Side-chain changes in a minibinder designed against a PhnB-like protein

The target was a PhnB-like domain-containing protein from Staphylococcaceae, and the sequence used may represent only one domain of it.

Target sequence: MTQLIPYLSFESAKEALAYYEDVFEATDVNRLPVGKEQAGQFGVDPEQAEEMTMHSEFKVAGHKLYAADRFGKAGDFNNSMTLSLNWDKSNAEDTAAMTELFNKVAAHDDTKVHMPIEEQFWGGVMGALDDKYGVHWMFNGN

The site consisted of β-strands and adjoining loops. The starting design, a helical minibinder of 75 residues, met it mainly through its first and third helices.

Starting sequence: SLEFLKNAYMASARLGDKEGQAKFFRSAIRLAKKQGDYDLAQRILKQFKRFAERNKDENPNYMKYYNEKKEYLKQ

Here is the predicted structure of the unmutated complex.
């Protein structure tokens, strides 16, 4: 089965993984650091290679994402992409869990809330926010 | 249709586009009234009120637009 997996680039994926673990309650966090023998390939001090990330994975609400360092390349998240976490609103346990997660993320000072999570005129539940790194998230229960 | 209105709203909301959201609420209320769906028009008006109140410090005109549509639905 073909899968689509967002691959995010950070100044420090190690720090980003800690953030997603703490703030988004991310699970299944696995990180492949730069090996000392590969440090030269990436232009990194061998003694700092372990802090750099070649590849990693984590899950948010059971969905897999990848993350890695930019290795000095410039990059910002922009308005071109939004990650939408969608669920069936009629599942009361999922609705409660997603609402609680949104509110937990929204409570952090580094979060920019565009729409607080609430019932909408069509009967669904929706909220939108940007995380610390500028990643756009939509929570969408229908 | 309700699905159309939902998608039109989400197009502005996902981007944090406050002006687009305000334009949506105004046109959607007018459309719902013209279609005779007063219950839908009132639900959209309620949501518009919450939007206008959340954003009144940034742009107090949103409360003005909300009040105009509130009066429009009384006609």
């Amino acid at each position: 089965m073909t899968q689509l997996i967002p691959y995010l680039s950070f100044e420090s994926a190690k720090e980003a993984l800690a953030y997603y673990e703490d703030v988004f309650e991310a699970t299944d966090v696995n990180r492949l650091p730069v090996g000392k023998e590969q440090a030269g390939q990436f232009g990194v001090d061998p003694e700092q290679a372990e802090e750099m990330t070649m590849h990693s994975e984590f899950k948010v609400a059971g969905h897999k994402l990848y993350a890695a360092d930019r290795f000095g390349k410039a990059g910002d998240f922009n308005n071109s992409m939004t990650l939408s976490l969608n669920w069936d609103k009629s599942n009361a346990e999922d609705t409660a869990a997603m609402t609680e997660l949104f509110n937990k993320v929204a409570a952090h000072d580094d979060t920019k809330v565009h729409m607080p999570i609430e019932e909408q005129f069509w009967g669904g539940v929706m909220g939108a926010l940007d995380d610390k790194y500028g990643v756009h998230w939509m929570f969408n229960g229908n | 249709s309700l699905e159309f209105l939902k998608n039109a709203y989400m197009a502005s909301a996902r981007l944090g586009d406050k002006e687009g959201q305000a334009k949506f609420f105004r046109s959607a209320i007018r459309l719902a009234k013209k279609q005779g769906d007063y219950d839908l028009a009132q639900r959209i008006l309620k949501q518009f009120k919450r939007f206008a109140e959340r954003n009144k410090d940034e742009n107090p005109n949103y409360m003005k637009y909300y009040n105009e549509k509130k009066e429009y639905l009384k006609q």

On the target, the strands supplied Met115, Met126 and Met138 alongside polar residues such as Glu118, Gln120 and Asn142, while the loops supplied Asn79, Thr82, Phe121 and Trp122. All structures and outcomes described here were computed, and none was measured. Each round altered the best design so far, called the current lead, and was judged against it.

1. Gln47→Asn + Lys69→Met left predicted binding essentially where it was. In the binder's third helix, the shorter amide at position 47 kept the hydrogen bonds to target Gln120 and the Phe121 backbone, and also packed against Phe121. Position 69, in the fourth helix, made no lasting contact in either form. The starting design remained the lead.

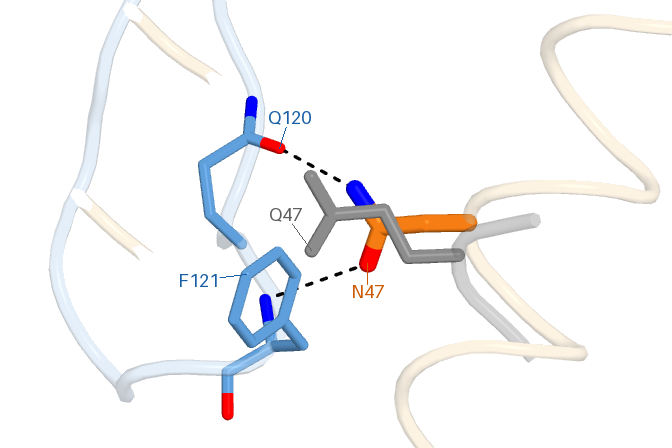
Gln47→Asn beside target Gln120 and Phe121, with the old side chain in gray, the new one in orange and target residues in blue. Dashes in these pictures mark polar contacts in a single prediction; the text follows the consensus of the predictions, so the two can differ.

2. The binder bearing Leu2→Tyr + Tyr9→Ile + Leu40→Phe + Gln47→Glu was predicted to underperform the current lead. In the first helix, Leu2 and Tyr9 had both rested against target Phe121 and Trp122, with Tyr9 also reaching Met115 and Met126. Glutamate at 47 would lack the amide's hydrogen-bond donor, but the variant could not be docked reliably and no single change could be blamed.

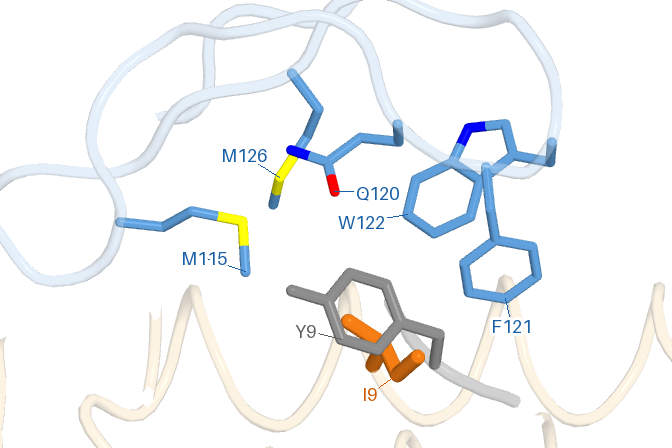
Tyr9→Ile with target Met115, Phe121, Trp122 and Met126.

3. Lys6→Trp + Arg54→Met brought a large loss of predicted affinity. Binder Lys6 had lain against target Trp122 and hydrogen-bonded to Asn142, while Arg54, in the third helix, had packed on Pro116 and formed a salt bridge with Glu118. Both positive charges were removed, and the model found no dependable placement for the binder.

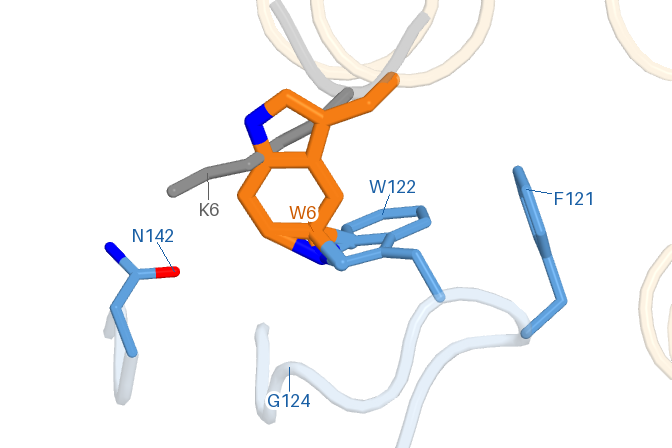
Lys6→Trp near target Phe121, Trp122 and Asn142.

4. Lys6→Phe alone pushed predicted binding sharply downward, again leaving the binding geometry unresolved. An aromatic neighbour for target Trp122 might seem attractive, yet both variants with a ring here fared badly. The position probably suits a slender, flexible chain that can lie along the indole and leave a polar tip exposed.

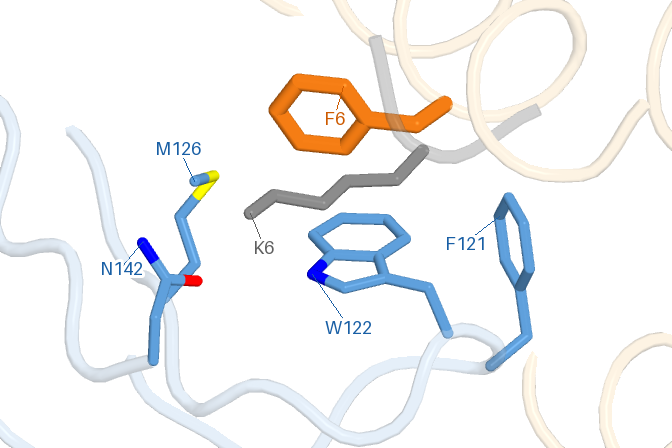
Lys6→Phe near target Phe121, Trp122, Met126 and Asn142.

5. The binder bearing Lys34→Ala was predicted to perform like the current lead. This second-helix position had no persistent contact with the target before or after, and the change was not kept.

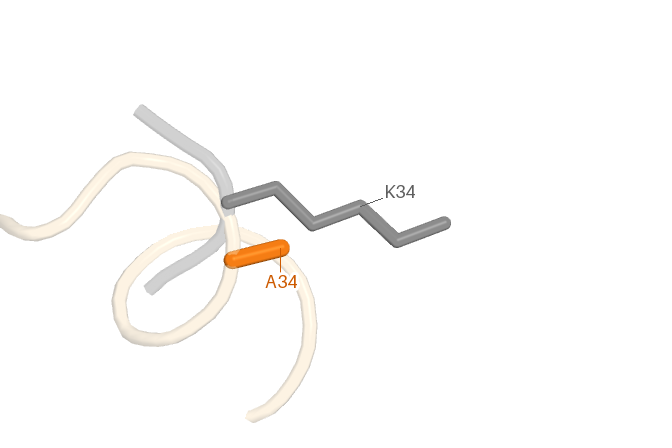
Lys34→Ala, with no target residue near enough to draw.

6. Leu40→Trp + Gln47→Ser produced a large predicted affinity loss, and no reliable complex emerged. Both positions lay in the binder's third helix, where Leu40 had only grazed target Phe121 and Gln47 had bonded to its backbone and to Gln120. Tryptophan may have crowded the loop, or serine may have been too short to reach its partners.

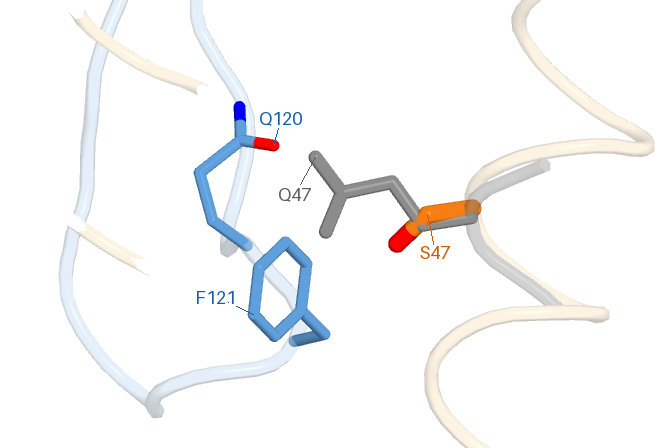
Gln47→Ser beside target Gln120 and Phe121.

7. Tyr9→Met + Ala13→Trp + Arg14→Leu + Gly16→Gln moved predicted binding downward. Together they removed the binder's ring from beside target Phe121 and Trp122, added bulk where alanine had met Met115, gave up the hydrogen bond to Thr82 and replaced a loop glycine near His114. With the placement uncertain, their effects could not be separated.

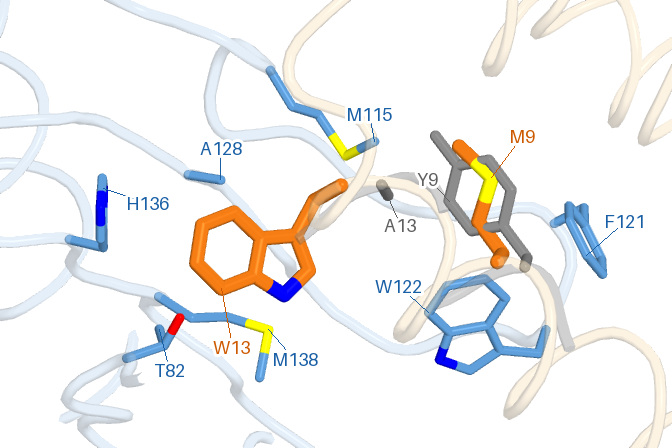
Tyr9→Met and Ala13→Trp with target Thr82, Met115, Phe121, Trp122 and Met138.

8. The binder bearing Ala13→Pro + Arg54→Met fell below the current lead in the prediction and had no well-defined position on the target. Proline could have distorted the first helix where it met target Met115, and methionine could not form the salt bridge with Glu118. Either might account for the decline.

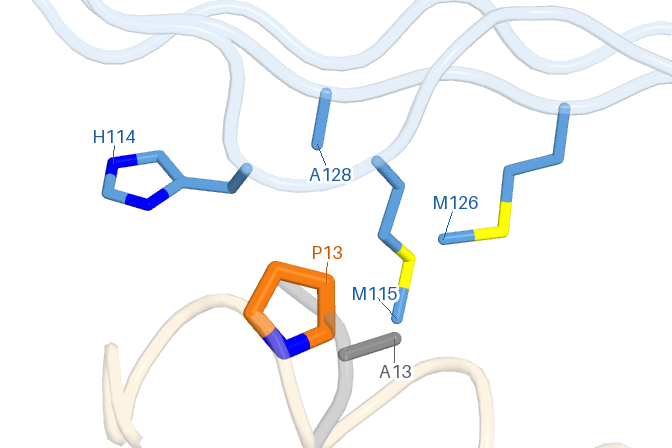
Ala13→Pro near target His114, Met115, Met126 and Ala128.

9. Tyr9→Phe + Ser12→Lys + Gln47→Asn + Lys69→Ser gave a predicted affinity gain and became the current lead. Binder Phe9 still packed on target Met115, Phe121 and Trp122, though no longer on Met126. Asn47 bonded to Gln120 and packed on Phe121, without the backbone bond in this model, while positions 12 and 69 stayed clear of the target. Shedding a hydroxyl in nonpolar surroundings may have helped, but that change was never isolated.

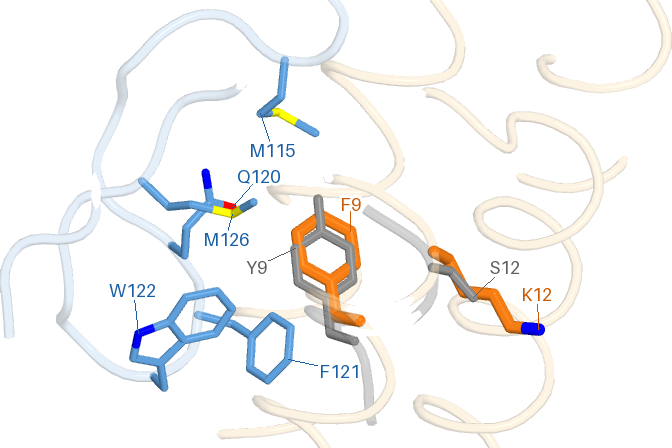
Tyr9→Phe and Ser12→Lys with target Met115, Phe121, Trp122 and Met126.

10. Ser1→Leu did little to predicted binding and was set aside. The binder's first residue formed no stable contact in either version. A hydrogen bond appeared between binder Arg50 and target Gln120, with no evident benefit.

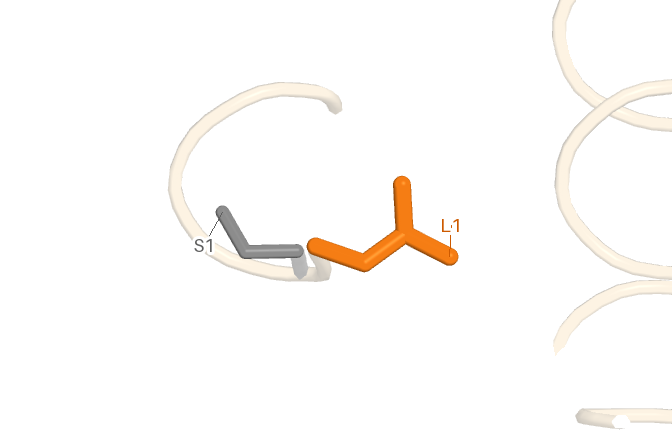
Ser1→Leu, with no target residue within drawing range.

11. The binder bearing Lys12→Pro was predicted to trail the current lead. Neither residue engaged the target, but binder Met10 lost its packing on target Trp122, even as the Arg50 bond to Gln120 reappeared. Proline lacks the backbone hydrogen that a helix needs, so it probably disturbed the first helix and shifted its contacting face.

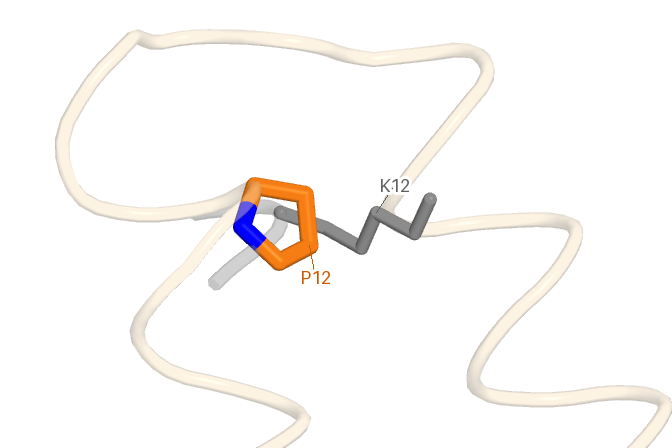
Lys12→Pro, with no target residue close enough to show.

12. Leu2→Glu + Ala22→Asp resulted in roughly equal predicted affinity and was not adopted. Binder Glu2 retained contact with target Trp122 but lost Phe121, and position 22, in the second helix, remained outside the interface. Binder Leu40 now packed on Phe121 and Arg50 bonded to Gln120, which may have compensated.

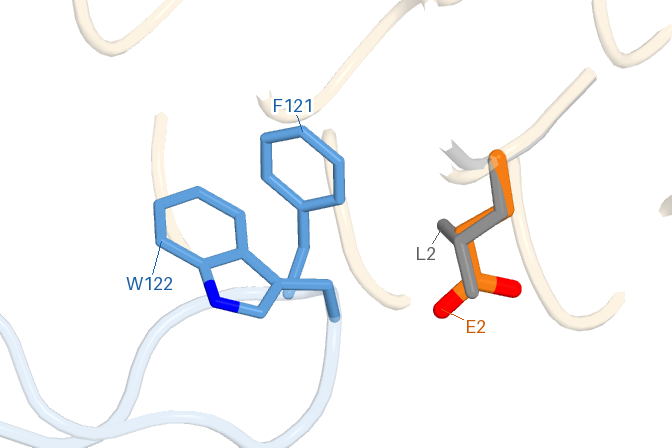
Leu2→Glu beside target Phe121 and Trp122.

13. Leu5→Ala + Lys6→Glu lowered predicted binding. Binder Ala5 still touched target Phe121, and Glu6 kept the packing on Trp122 while adding hydrogen bonds to Trp122 and Asn142, which the lead's Lys6 lacked. The smaller nonpolar surface at 5 or the charge reversal at 6 may have outweighed these bonds.

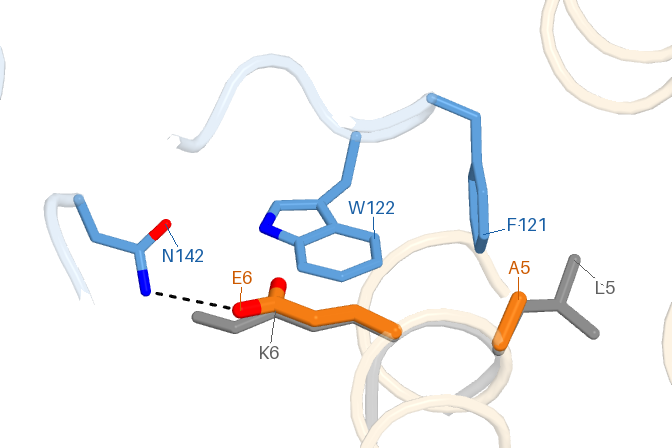
Lys6→Glu and Leu5→Ala with target Phe121, Trp122 and Asn142.

14. The binder bearing Ala11→Glu + Lys56→Ala was predicted to outperform the current lead and replaced it. Neither position, in the first and third helices respectively, held a contact with the target. Elsewhere, binder Arg14 gained a hydrogen bond to the backbone of target Asn79, Asn47 packed on Gln120, and Arg50 bonded to Gln120. The effect was presumably indirect, perhaps a small adjustment in how the helices sat.

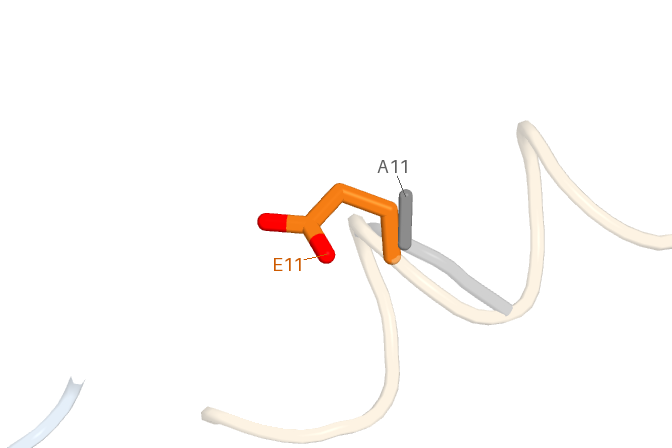
Ala11→Glu, with no target residue near enough to appear.

15. Ala8→Gln yielded a gain in predicted affinity and was carried forward. This first-helix position had no regular target partner before or after, and binder Arg50 lost its hydrogen bond to target Gln120. The contacts did not explain the improvement.

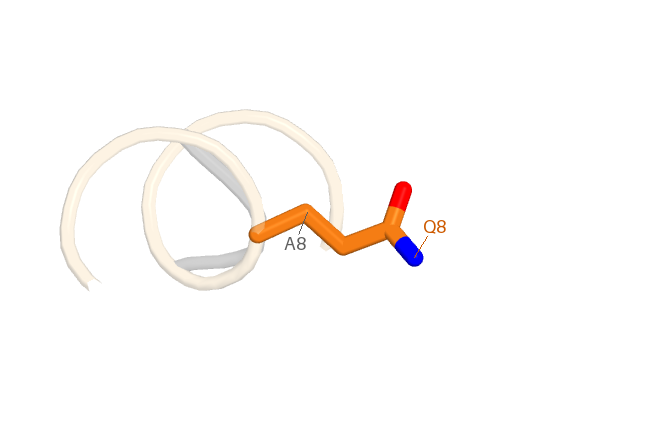
Ala8→Gln, with no target residue in drawing range.

16. Leu15→Phe + Asn47→Gln drove predicted binding steeply downward. In the loop after the binder's first helix, Leu15 had packed on target Asn79 and His136, whereas phenylalanine met only Asn79, and neighbouring Arg14 lost its bond to the Asn79 backbone. Gln47 preserved the lead's hydrogen bonds to Gln120 and the Phe121 backbone but no longer packed on Phe121. The near equivalence of the two amides in round 1 cast suspicion on position 15, although the background had since changed.

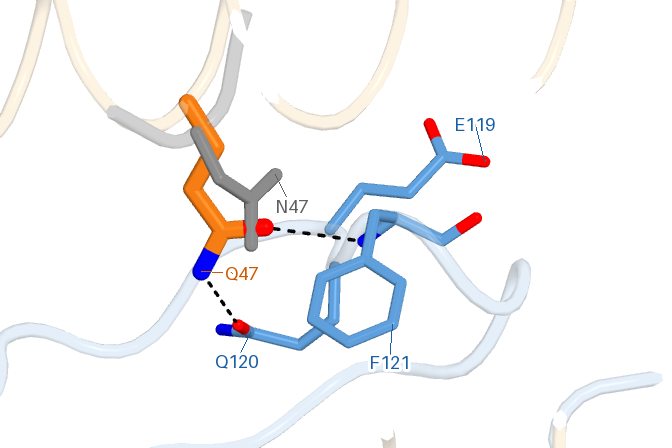
Asn47→Gln beside target Glu119, Gln120 and Phe121.

17. The binder bearing Leu40→Ala was predicted to bind less well than the current lead. Leucine had merely brushed target Phe121, and alanine lost even that contact. Since the variants with larger rings here had also declined, albeit alongside other changes, a medium-sized aliphatic chain may best support the binder's surface around Phe121.

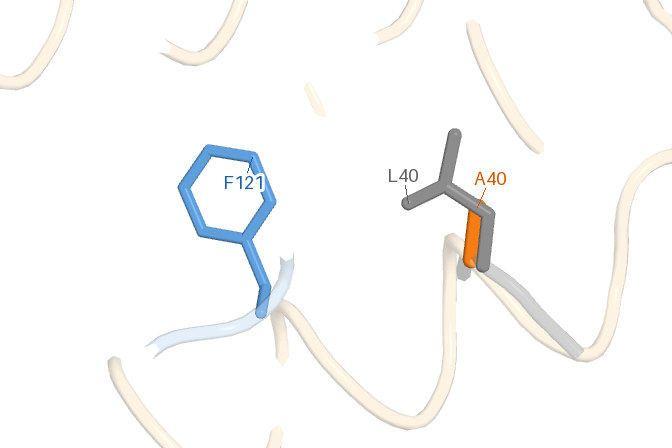
Leu40→Ala near target Phe121.

18. Ser1→Leu, applied to the newer lead, again showed predicted parity and was not retained. The terminus stayed free of the target. Binder Ala13 exchanged target Met115 for Met126, and Met10 lost Met126, suggesting some latitude in the packing over these flexible methionines.

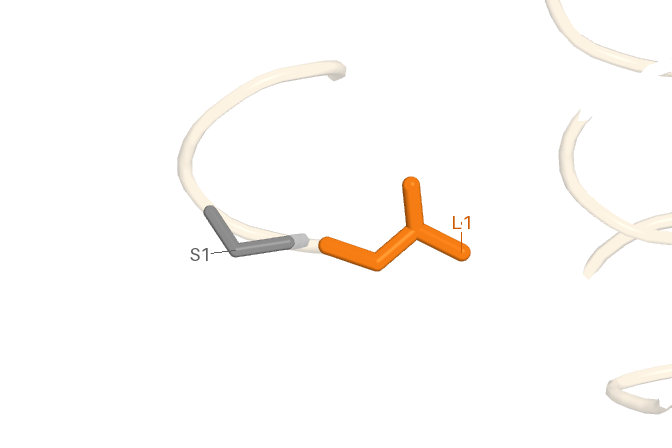
Ser1→Leu, with no target residue close enough to include.

19. Asp57→Gly left predicted binding about the same. This position, late in the binder's third helix, had no sustained target contact with either residue, and the current lead stood.

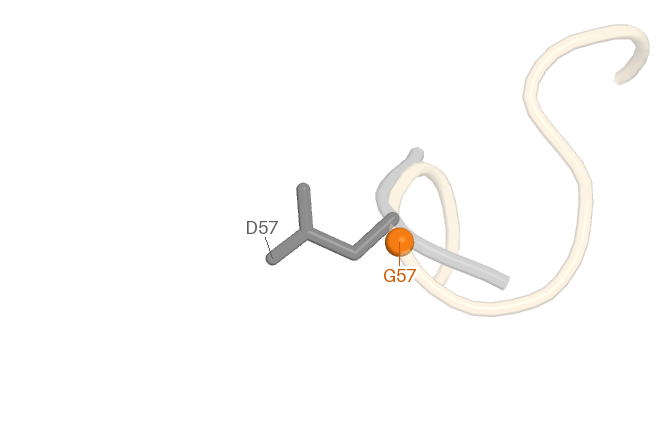
Asp57→Gly, with no target residue near enough to show.

The best design was therefore that of round 15, carrying Ala8→Gln + Tyr9→Phe + Ala11→Glu + Ser12→Lys + Gln47→Asn + Lys56→Ala + Lys69→Ser. It was predicted to bind far better than the starting design, and its interface was modelled with confidence.

Final sequence: SLEFLKNQFMEKARLGDKEGQAKFFRSAIRLAKKQGDYDLAQRILKNFKRFAERNADENPNYMKYYNESKEYLKQ

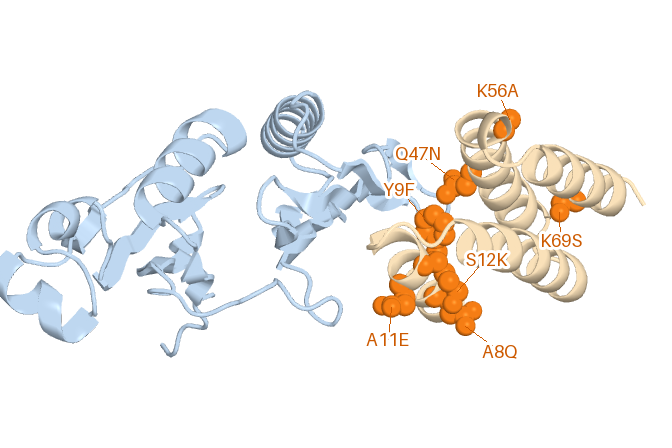
The final complex, with the target in pale blue, the binder in pale orange and the side chains that differ from the start as orange spheres.

Overall, the predictions favored a close, largely nonpolar fit around target Phe121 and Trp122. Binder Leu2, Leu5, Phe9, Phe24, Ile44 and Arg43 surrounded Phe121, with Leu40 at the margin, and position 2 appeared tolerant of glutamate. Lys6 and Met10 lay against Trp122, while Phe9, Met10 and a small Ala13 covered the target's methionines. Leu15 extended the contact to target Asn79 and His136.

Around this core, the favored design placed an amide at 47 for target Gln120 and the Phe121 backbone, and arginines at 43 for the same backbone, at 14 for Asn79 and Thr82, and at 50 and 54 for Glu118. The predictions argued against an aromatic residue at 6, proline within the first helix and alanine at 40. Less certainly, because the changes came in combination, they disfavored rings at 13, 15 and 40, a smaller residue at 5, glutamate at 6 and loss of Arg54. Extra hydrogen bonds did not ensure better predicted binding, whereas some changes outside the interface, Gln8 most clearly, improved it.